# An antibody Fv against a DUF3253 domain-containing protein

Target, a DUF3253 domain-containing protein: MSQLIEDTILVLLSQVRDGESISPNDVAKTIDRENWQRELPKIRAVIIGLARQEKLQVLRKGKPIEPEGFKGVYRVRLPVAE

Starting antibody Fv: VH: EVQLVESGGGLVKPGGSLKLSCTASGFTFSDYDMSWVRQTPEKRLEWVAFISHDGSETYYPDTVKGRFTISRDNAENTLYLQMSSLKSEDTAIYYCARSVLNVLMYWGLGTTLTVSS VL: DIQMTQSPSSLSASLGGRVTITCKASQDISNRLAWYQHKPGKGPRLLIHYAKTLHPGIPSRFSGSGSGRDYSFSISNLEPEDVATYYCLQFKSGYSFGAGTKLELK

A model of the two together, with the target as the first chain:
């Protein structure tokens, strides 16, 4: 399951333009369209792990945030070079 | 560790039949769509079958449609390819591969089918 | 059916050098293109998907680019381990592979 979530995130992020983000709902619905809400806690855990490894960024209101302890609506993207 | 191990290859006469197996370990097999891809003696790669994660959809190219059947047993973590009416052109190394959103992400080591008189 | 024209069929290059391989699709594939490395006795290894996205664990000296029907794949700073056959794959409609490019070191 965590490997499927990770693979799905990578492929979905590859479909958008550089710097664009996806929502965890998009990931969840790709994995299980009918019962996607069940997947959200696992997806969040995988996303936090990937963000700690600097393999992606968590965004709130368009701005990168620390991966631990955030609440509310978020999106993810591949790290942008600066 | 993710592993895909194909088996069941061998030597078969034209017109014969053979069933290939691919055993999966190190991941949740029932989460992934699967394909069979073959490499011909000329080193060309050719997709030959697709099956969705739950087995509800299957697809084949015209070259094998009606002769090959892909199936899966999610309880046994095993993918199958039943081949019949085999031709010399079916001689190849057969790989199983898992995919997400049609990207073939991991492949097995292959098993060799030779179709010869 | 979508046909993929891959070139060159073979190439030879020096250690530390750079090579470029191309694939042209018979119609627009909207970046649904992957690049694979294949060595004898092993299964193909995914390097790049969606034309430019590096698969995890693949060195950054591998790169991909292109859009529409025209795609390129490059290896910089060539190493001995890069000796292999390389294939493109379109996954827009069914699966079609390029004919492959055999890379050798001088």
């Amino acid at each position: 399951m965590s490997q499927l979530i990770e693979d799905t995130i990578l492929v979905l992020l590859s479909q958008v333009r550089d710097g664009e983000s996806i929502s965890p709902n998009d990931v969840a619905k790709t994995i299980d369209r009918e019962n996607w809400q069940r997947e959200l806690p696992k997806i969040r855990a995988v996303i936090i792990g990937l963000a700690r490894q600097e393999k992606l960024q968590v965004l709130r209101k368009g701005k990168p945030i620390e991966p631990e302890g955030f609440k509310g609506v978020y999106r993810v993207r591949l790290p942008v070079a600066e | 560790e993710v592993q895909l191990v194909e088996s069941g290859g061998g030597l078969v006469k034209p017109g014969g039949s053979l069933k290939l197996s691919c055993t999966a370990s190190g991941f949740t097999f029932s989460d992934y769509d699967m394909s069979w891809v073959r490499q011909t003696p000329e080193k060309r790669l050719e997709w030959v079958a697709f099956i969705s994660h739950d087995g509800s959809e299957t697809y084949y190219p015209d070259t094998v449609k009606g002769r090959f059947t892909i199936s899966r047993d999610n309880a046994e973590n095993t993918l199958y390819l039943q081949m019949s009416s085999l031709k010399s052109e079916d001689t190849a190394i057969y790989y199983c591969a898992r995919s997400v959103l049609n990207v073939l992400m991991y492949w097995g080591l292959g098993t060799t089918l030779t179709v010869s008189s | 059916d979508i046909q993929m024209t891959q070139s060159p069929s073979s190439l030879s290059a020096s250690l530390g050098g750079r090579v470029t391989i191309t694939c042209k699709a018979s119609q627009d594939i909207s970046n649904r293109l992957a690049w694979y490395q294949h060595k004898p006795g092993k299964g193909p290894r995914l390097l790049i998907h969606y034309a430019k996205t590096l698969h995890p664990g693949i060195p950054s000296r591998f790169s991909g680019s292109g859009s529409g029907r025209d795609y390129s794949f490059s290896i910089s700073n060539l190493e001995p381990e890069d000796v292999a056959t390389y294939y493109c794959l379109q996954f827009k409609s069914g699966y079609s592979f390029g004919a492959g490019t055999k890379l050798e070191l001088k």

The site was largely helical, spanning target residues Q3 to Q15 plus T30, with M1 and V16 to D18 in loops. The heavy chain lay toward L4 and D7, the light chain toward S14, Q15 and D18, and both reached V11. Binder residues carry H: (heavy) or L: (light), and target residues have no prefix. Numbering is sequential along each chain, following no antibody scheme.

All structures and changes in binding described here were computed, and none was measured. Each mutant was made from, and compared with, the best design so far, called the working design.

1. H:T28V, H:D31I and L:Y50I together were expected to weaken binding. H:T28 had grazed M1, H:D31 had rested against L4, and L:Y50 had covered V11, S14 and Q15, hydrogen-bonding to the last. Isoleucine cannot make that bond, but the mutant could not be placed reliably, so the cause remained open.

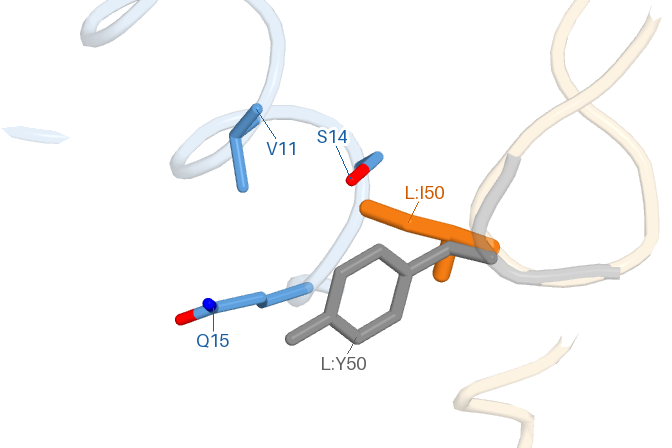
L:Y50I beside target V11, S14 and Q15, overlaid on the earlier pose, with the old side chain gray, the new orange and target residues blue, as in all close-ups. Here and below, any dashes link polar atoms that lie close in one sampled model; a bond that most other predictions lack is treated as absent in the text.

2. Should H:T28A, H:Y32Q and L:Y50R be adopted, the target would be held more weakly, the prediction indicated. H:Y32 in CDR-H1 had leaned on L4 and hydrogen-bonded to its backbone and to D7. Removing two interface rings at once may have cost packing, though no dependable pose emerged.

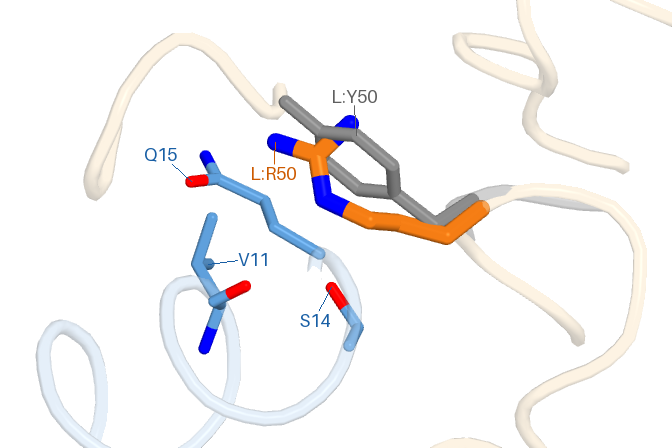
L:Y50R near target V11, S14 and Q15, overlaid on the earlier pose.

3. The H:Y32F, L:T53I form was predicted to grip the target less tightly. Each mutation removed a hydroxyl, one from the tyrosine bonded to L4 and D7, the other from a CDR-L2 threonine lying against S14. The binding geometry was uncertain, and neither could be blamed individually.

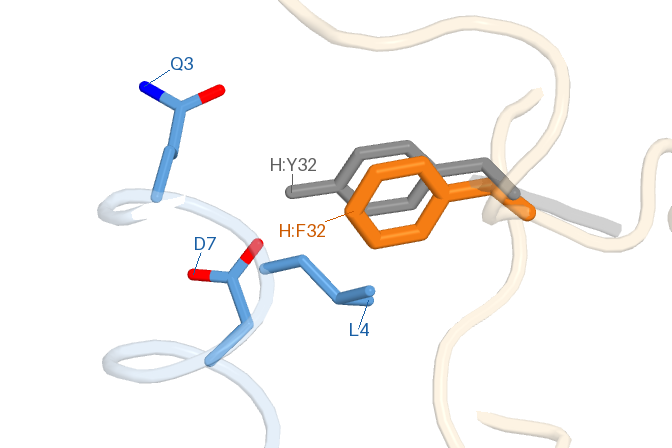
H:Y32F with target Q3, L4 and D7, overlaid on the earlier pose.

4. The binder bearing H:V103N, H:Y106N and L:P56W was modelled as sticking worse than the working design. H:V103 had met V11 and L:P56 had met L10, while H:Y106 had no lasting contact. Polar asparagine and bulky tryptophan may have suited those hydrophobic contacts poorly, but the mutant's placement was unresolved.

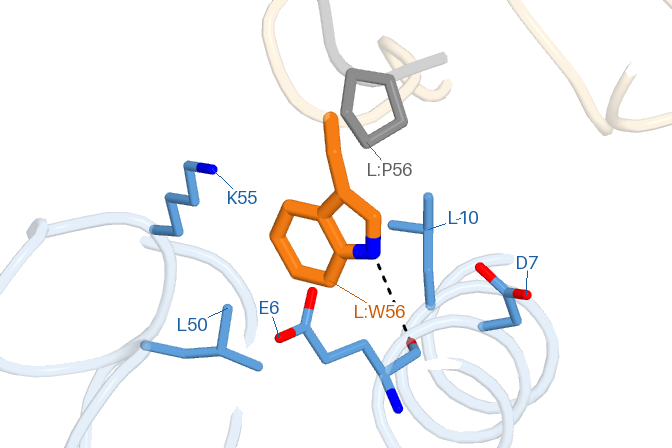
L:P56W with target E6, D7, L10, L50 and K55.

5. H:L101M with H:V103L was expected to improve binding. In CDR-H3, methionine kept leucine's contacts with V11, L12 and T30, whereas H:L103 only brushed V11, against which valine had packed. Flexible methionine may have fitted this mostly nonpolar patch better, though the contacts did not explain the gain. This became the working design.

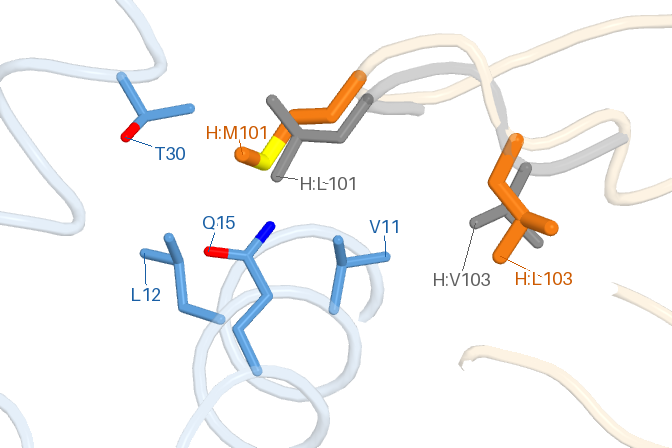
H:L101M and H:V103L with target V11, L12, Q15 and T30.

6. Should H:M101A and L:H55Q be adopted, the predicted hold on the target would be much weaker. L:H55 had only skimmed L10, but H:M101 had spanned V11, L12 and T30. Alanine was probably too short to cover that patch, although no trustworthy pose confirmed this.

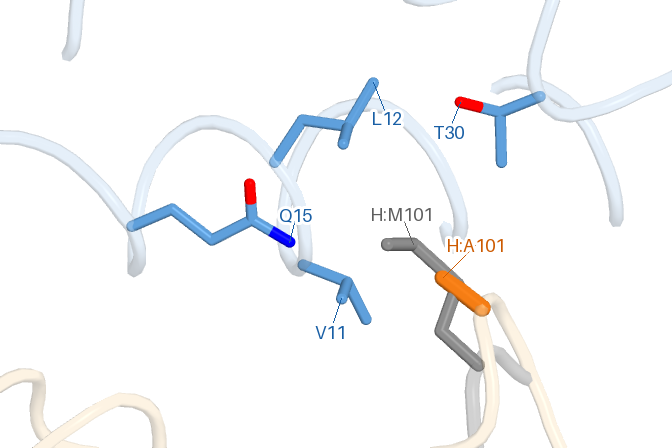
H:M101A with target V11, L12, Q15 and T30.

7. The H:G26R, H:F27Y, H:Y32T form gripped the target far less tightly in the prediction. H:G26 and H:F27 had lain at the edge of Q3. Threonine lacked the reach of H:Y32 toward L4 and D7, and replacing glycine may have strained the loop. The new contacts could not be established.

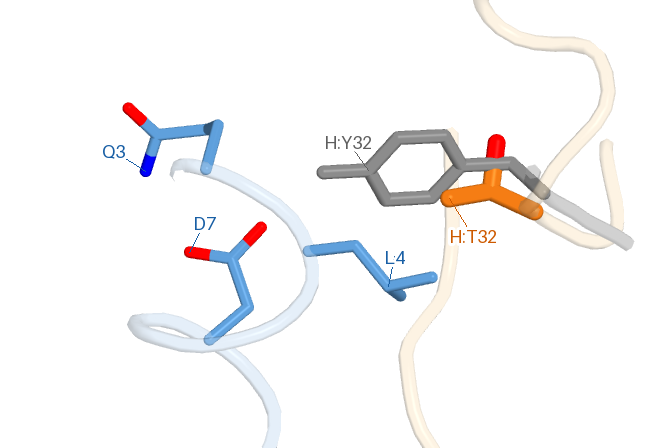
H:Y32T with target Q3, L4 and D7.

8. The binder bearing H:F27Y, H:D31E and L:Y50W was predicted to stick far worse than the working design. H:D31 had by now been hydrogen-bonding to the M1 backbone as well as touching L4. All three mutations enlarged a side chain while keeping its general character, so crowding was plausible, but no clear pose was found.

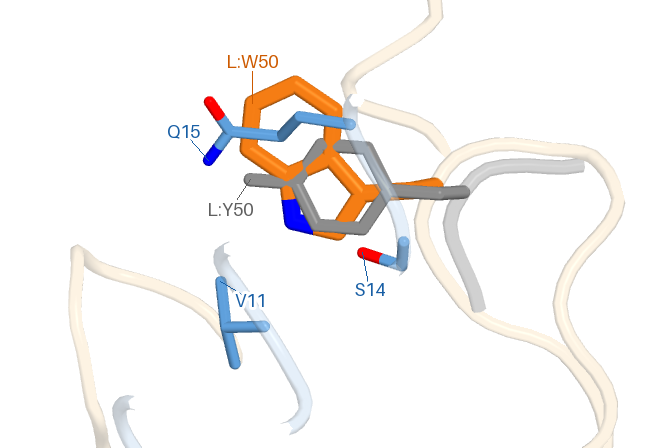
L:Y50W with target V11, S14 and Q15.

9. H:Y32K, H:R98D and L:T53I were expected to weaken binding greatly. H:R98 in CDR-H3 had formed a salt bridge with D7 and a hydrogen bond with Q3. Aspartate there would put like charges together, a likely penalty, although the neighbors of L4 and S14 also changed and the complex was poorly defined.

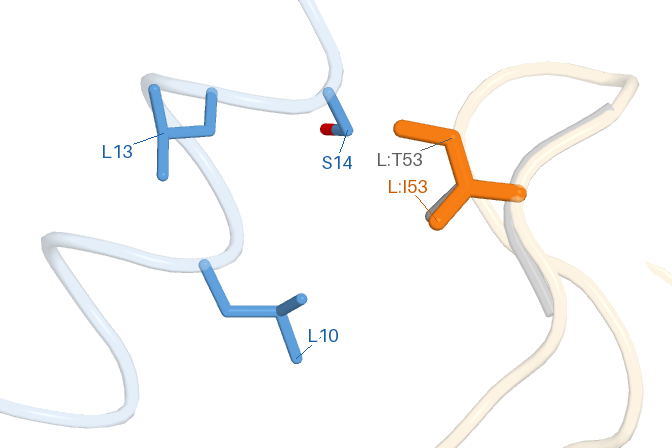
L:T53I near target L10, L13 and S14, overlaid on the earlier pose.

10. Should H:Y32M, H:M101F and L:Y50K be adopted, the target would be held much more weakly, by prediction. The tyrosines facing L4 and Q15 gave way to flexible chains, while a rigid ring replaced the methionine against V11, L12 and T30. Without a reliable pose, these effects could not be separated.

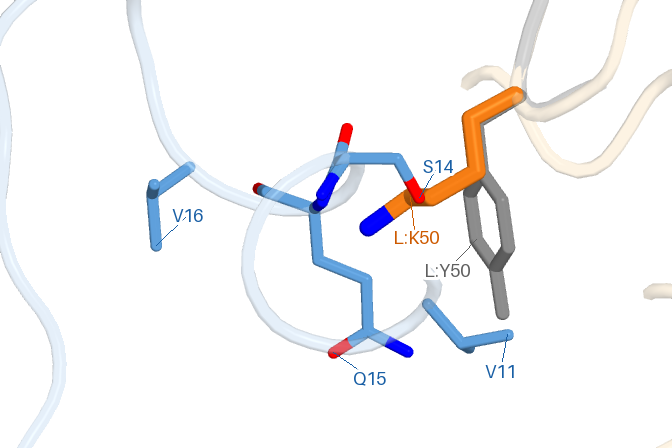
L:Y50K near target V11, S14, Q15 and V16, overlaid on the earlier pose.

11. The H:Y32Q, H:V100I form was computed to grip the target far less tightly. H:V100 had sat against D7, where even an extra carbon might have crowded the helix. Loss of the H:Y32 ring beside L4 was another candidate, and the mutant's orientation was too uncertain to decide.

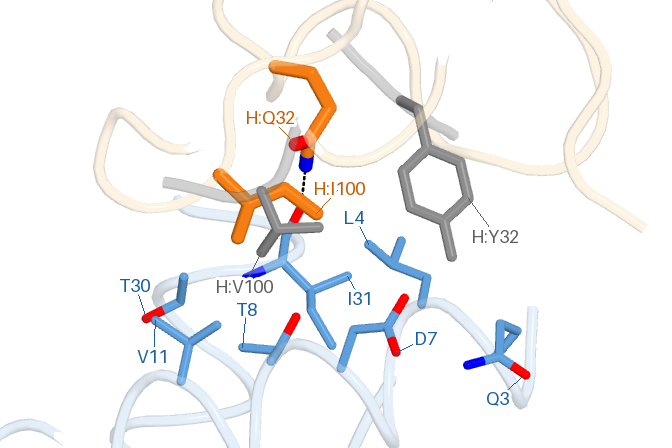
H:V100I and H:Y32Q with target Q3, L4, D7, T8, V11, T30 and I31.

12. The binder bearing H:Y32R, H:R98Y and H:L103I was expected to stick far worse than the working design. H:L103 had made little contact with V11. The other mutations effectively exchanged the tyrosine and arginine serving D7, which suggested that a nearby positive charge was insufficient in itself. No credible pose was available to check this.

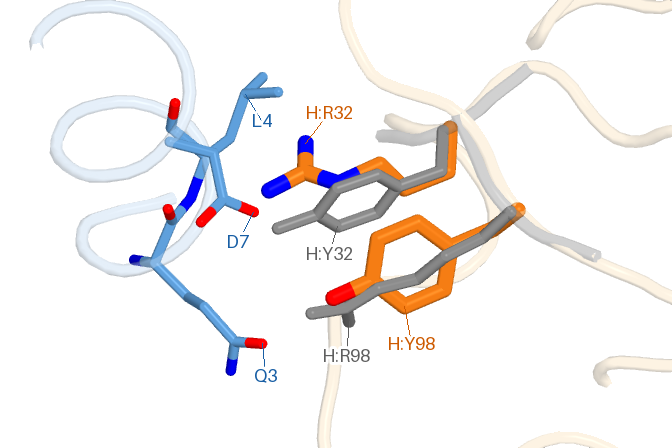
H:Y32R and H:R98Y with target Q3, L4 and D7, overlaid on the earlier pose.

13. L:H49I, L:Y50E and L:K52R were expected to improve binding. Isoleucine at framework position L:49 touched L10, as histidine had by then. L:E50 gave up V11 but kept S14, Q15 and the hydrogen bond to Q15, so a ring was not essential there. L:R52 preserved the D18 salt bridge and added a hydrogen bond to the V16 backbone. Arginine's broad, hydrogen-bonding tip plausibly suited this loop, though its share of the gain was unknown. All three were carried forward.

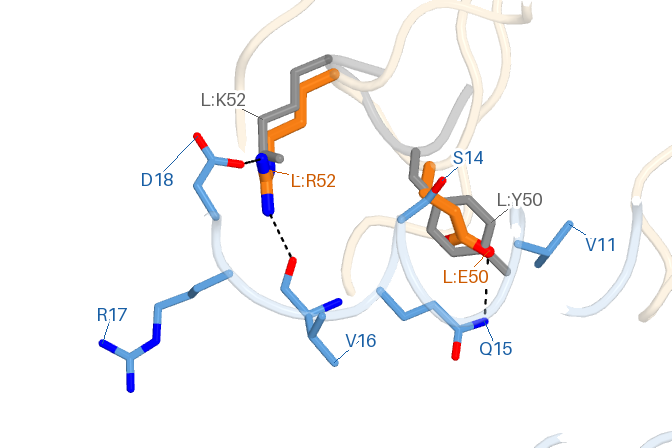
L:Y50E and L:K52R with target V11, S14, Q15, V16, R17 and D18.

14. Should H:R98F, L:R52S and L:P56Y be adopted, the modelled hold would be weaker. H:F98 touched L4 in place of arginine's bonds to Q3 and D7, and L:S52 lost V16 and D18. L:Y56 extended beyond L10 to E6, L50 and K55. The binder shifted: H:D31 and H:Y32 left L4, H:H53 met R33, and H:D31 paired with R33 but approached the like-charged D32. The new contacts apparently did not repay the lost ones.

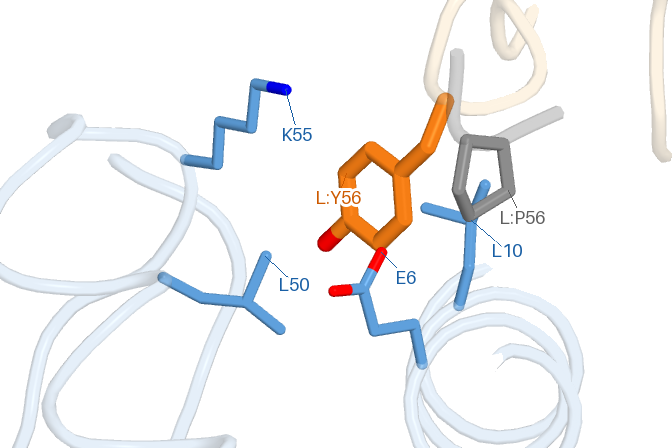
L:P56Y with target E6, L10, L50 and K55, the old binder overlaid on the new pose.

15. The H:Y32F, H:E57R, L:H55F form was predicted to grip the target more tightly. H:F32 surrendered tyrosine's hydrogen bonds but lay against Q3 and L4, while L:F55 settled against L10, which histidine had only grazed. Neither residue at H:57 in CDR-H2 made lasting contact. L:T53 gained a hydrogen bond to S14, and L:E50 lost its bond to Q15. Better nonpolar packing may have been responsible. Since H:Y32F also appeared in mutant 3, its effect evidently had to be judged in context. This became the working design.

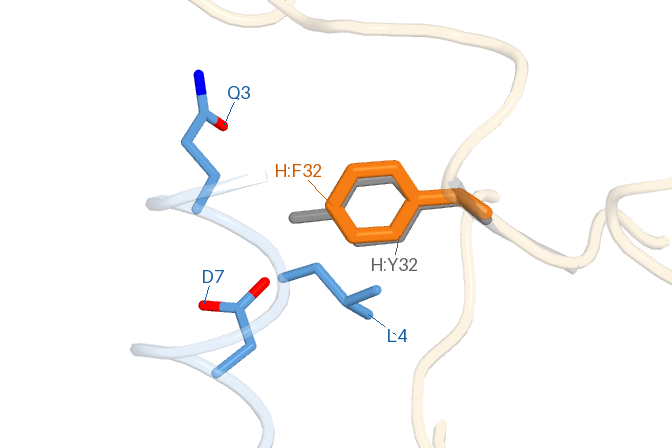
H:Y32F with target Q3, L4 and D7.

16. The binder bearing H:F27T, H:V100W and H:M105K was predicted to stick far worse than the working design. H:F27 had been marginal to Q3, but H:V100 had nestled among L4, D7 and T8, with H:M105 also against D7. Tryptophan was probably too large, and lysine offered no evident rescue despite the nearby acid. The pose remained undetermined.

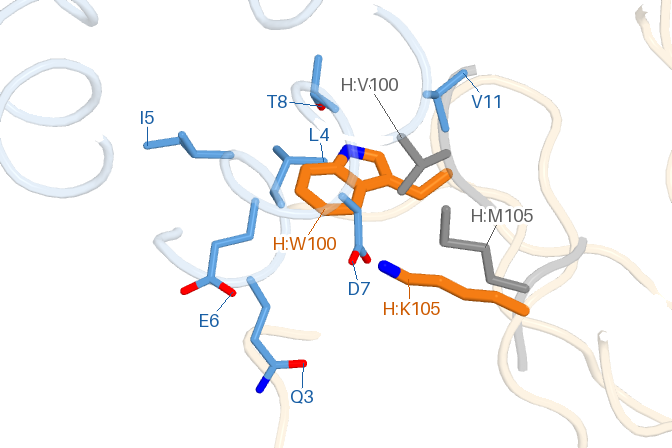
H:V100W and H:M105K with target Q3 to T8 and V11, overlaid on the earlier pose.

17. H:V100R, L:R52N and L:T53V were expected to weaken binding greatly. Arginine brought length and charge into valine's close quarters, asparagine could not replace the D18 salt bridge, and valine lacked the hydroxyl that had bonded to S14. Any of these might have mattered, as the mutant found no convincing placement.

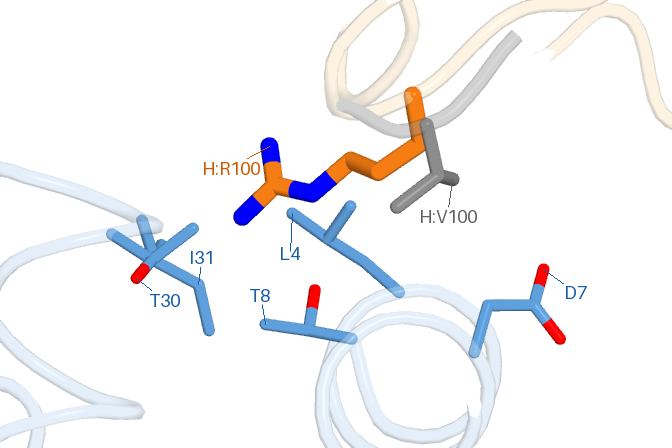
H:V100R with target L4, D7, T8, T30 and I31, overlaid on the earlier pose.

18. Should H:F32Y, H:M105L and L:T53S be adopted, the predicted hold would be weaker. Tyrosine hydrogen-bonded to D7 and the Q3 and L4 backbone, and H:L105 still touched D7. However, L:S53 lost threonine's hydrogen bond and most of its contact with S14, and H:R98 lost its bond to Q3. The added bonds apparently did not offset these losses.

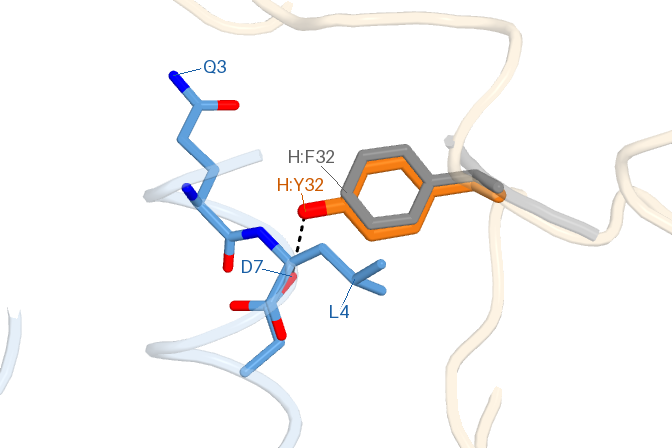
H:F32Y with target Q3, L4 and D7.

The best design overall was mutant 15: VH: EVQLVESGGGLVKPGGSLKLSCTASGFTFSDFDMSWVRQTPEKRLEWVAFISHDGSRTYYPDTVKGRFTISRDNAENTLYLQMSSLKSEDTAIYYCARSVMNLLMYWGLGTTLTVSS VL: DIQMTQSPSSLSASLGGRVTITCKASQDISNRLAWYQHKPGKGPRLLIIEARTLFPGIPSRFSGSGSGRDYSFSISNLEPEDVATYYCLQFKSGYSFGAGTKLELK

It carried H:Y32F, H:E57R, H:L101M, H:V103L, L:H49I, L:Y50E, L:K52R and L:H55F. Its predicted binding was far better than that of the starting design, with moderate confidence in the modelled interface.

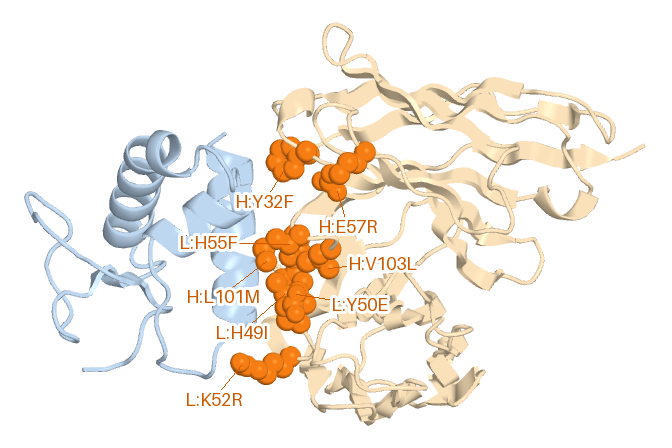
The whole final complex, target pale blue and binder pale orange, with side chains differing from the start as orange spheres.

Because mutations always came in groups, the preferences of this target were inferred from combinations. The predictions favored nonpolar cover along the helix: an aromatic ring at H:32 against Q3 and L4, compact valine at H:100 among L4, D7 and T8, methionine at H:101 over V11, L12 and T30, and L:I49, L:F55 and L:P56 around L10. They also favored a positive charge at each end, H:R98 for D7 and L:R52 for D18 and the V16 backbone. L:T53 supplied a hydroxyl and packing for S14, glutamate served at L:50 beside Q15, and H:D31 and H:M105 supported the contacts with M1 and D7, respectively.

The predictions favored avoiding the loss of either arginine, extra bulk at H:100 or L:56, alanine or phenylalanine at H:101, a nonaromatic residue at H:32, and replacement of L:T53.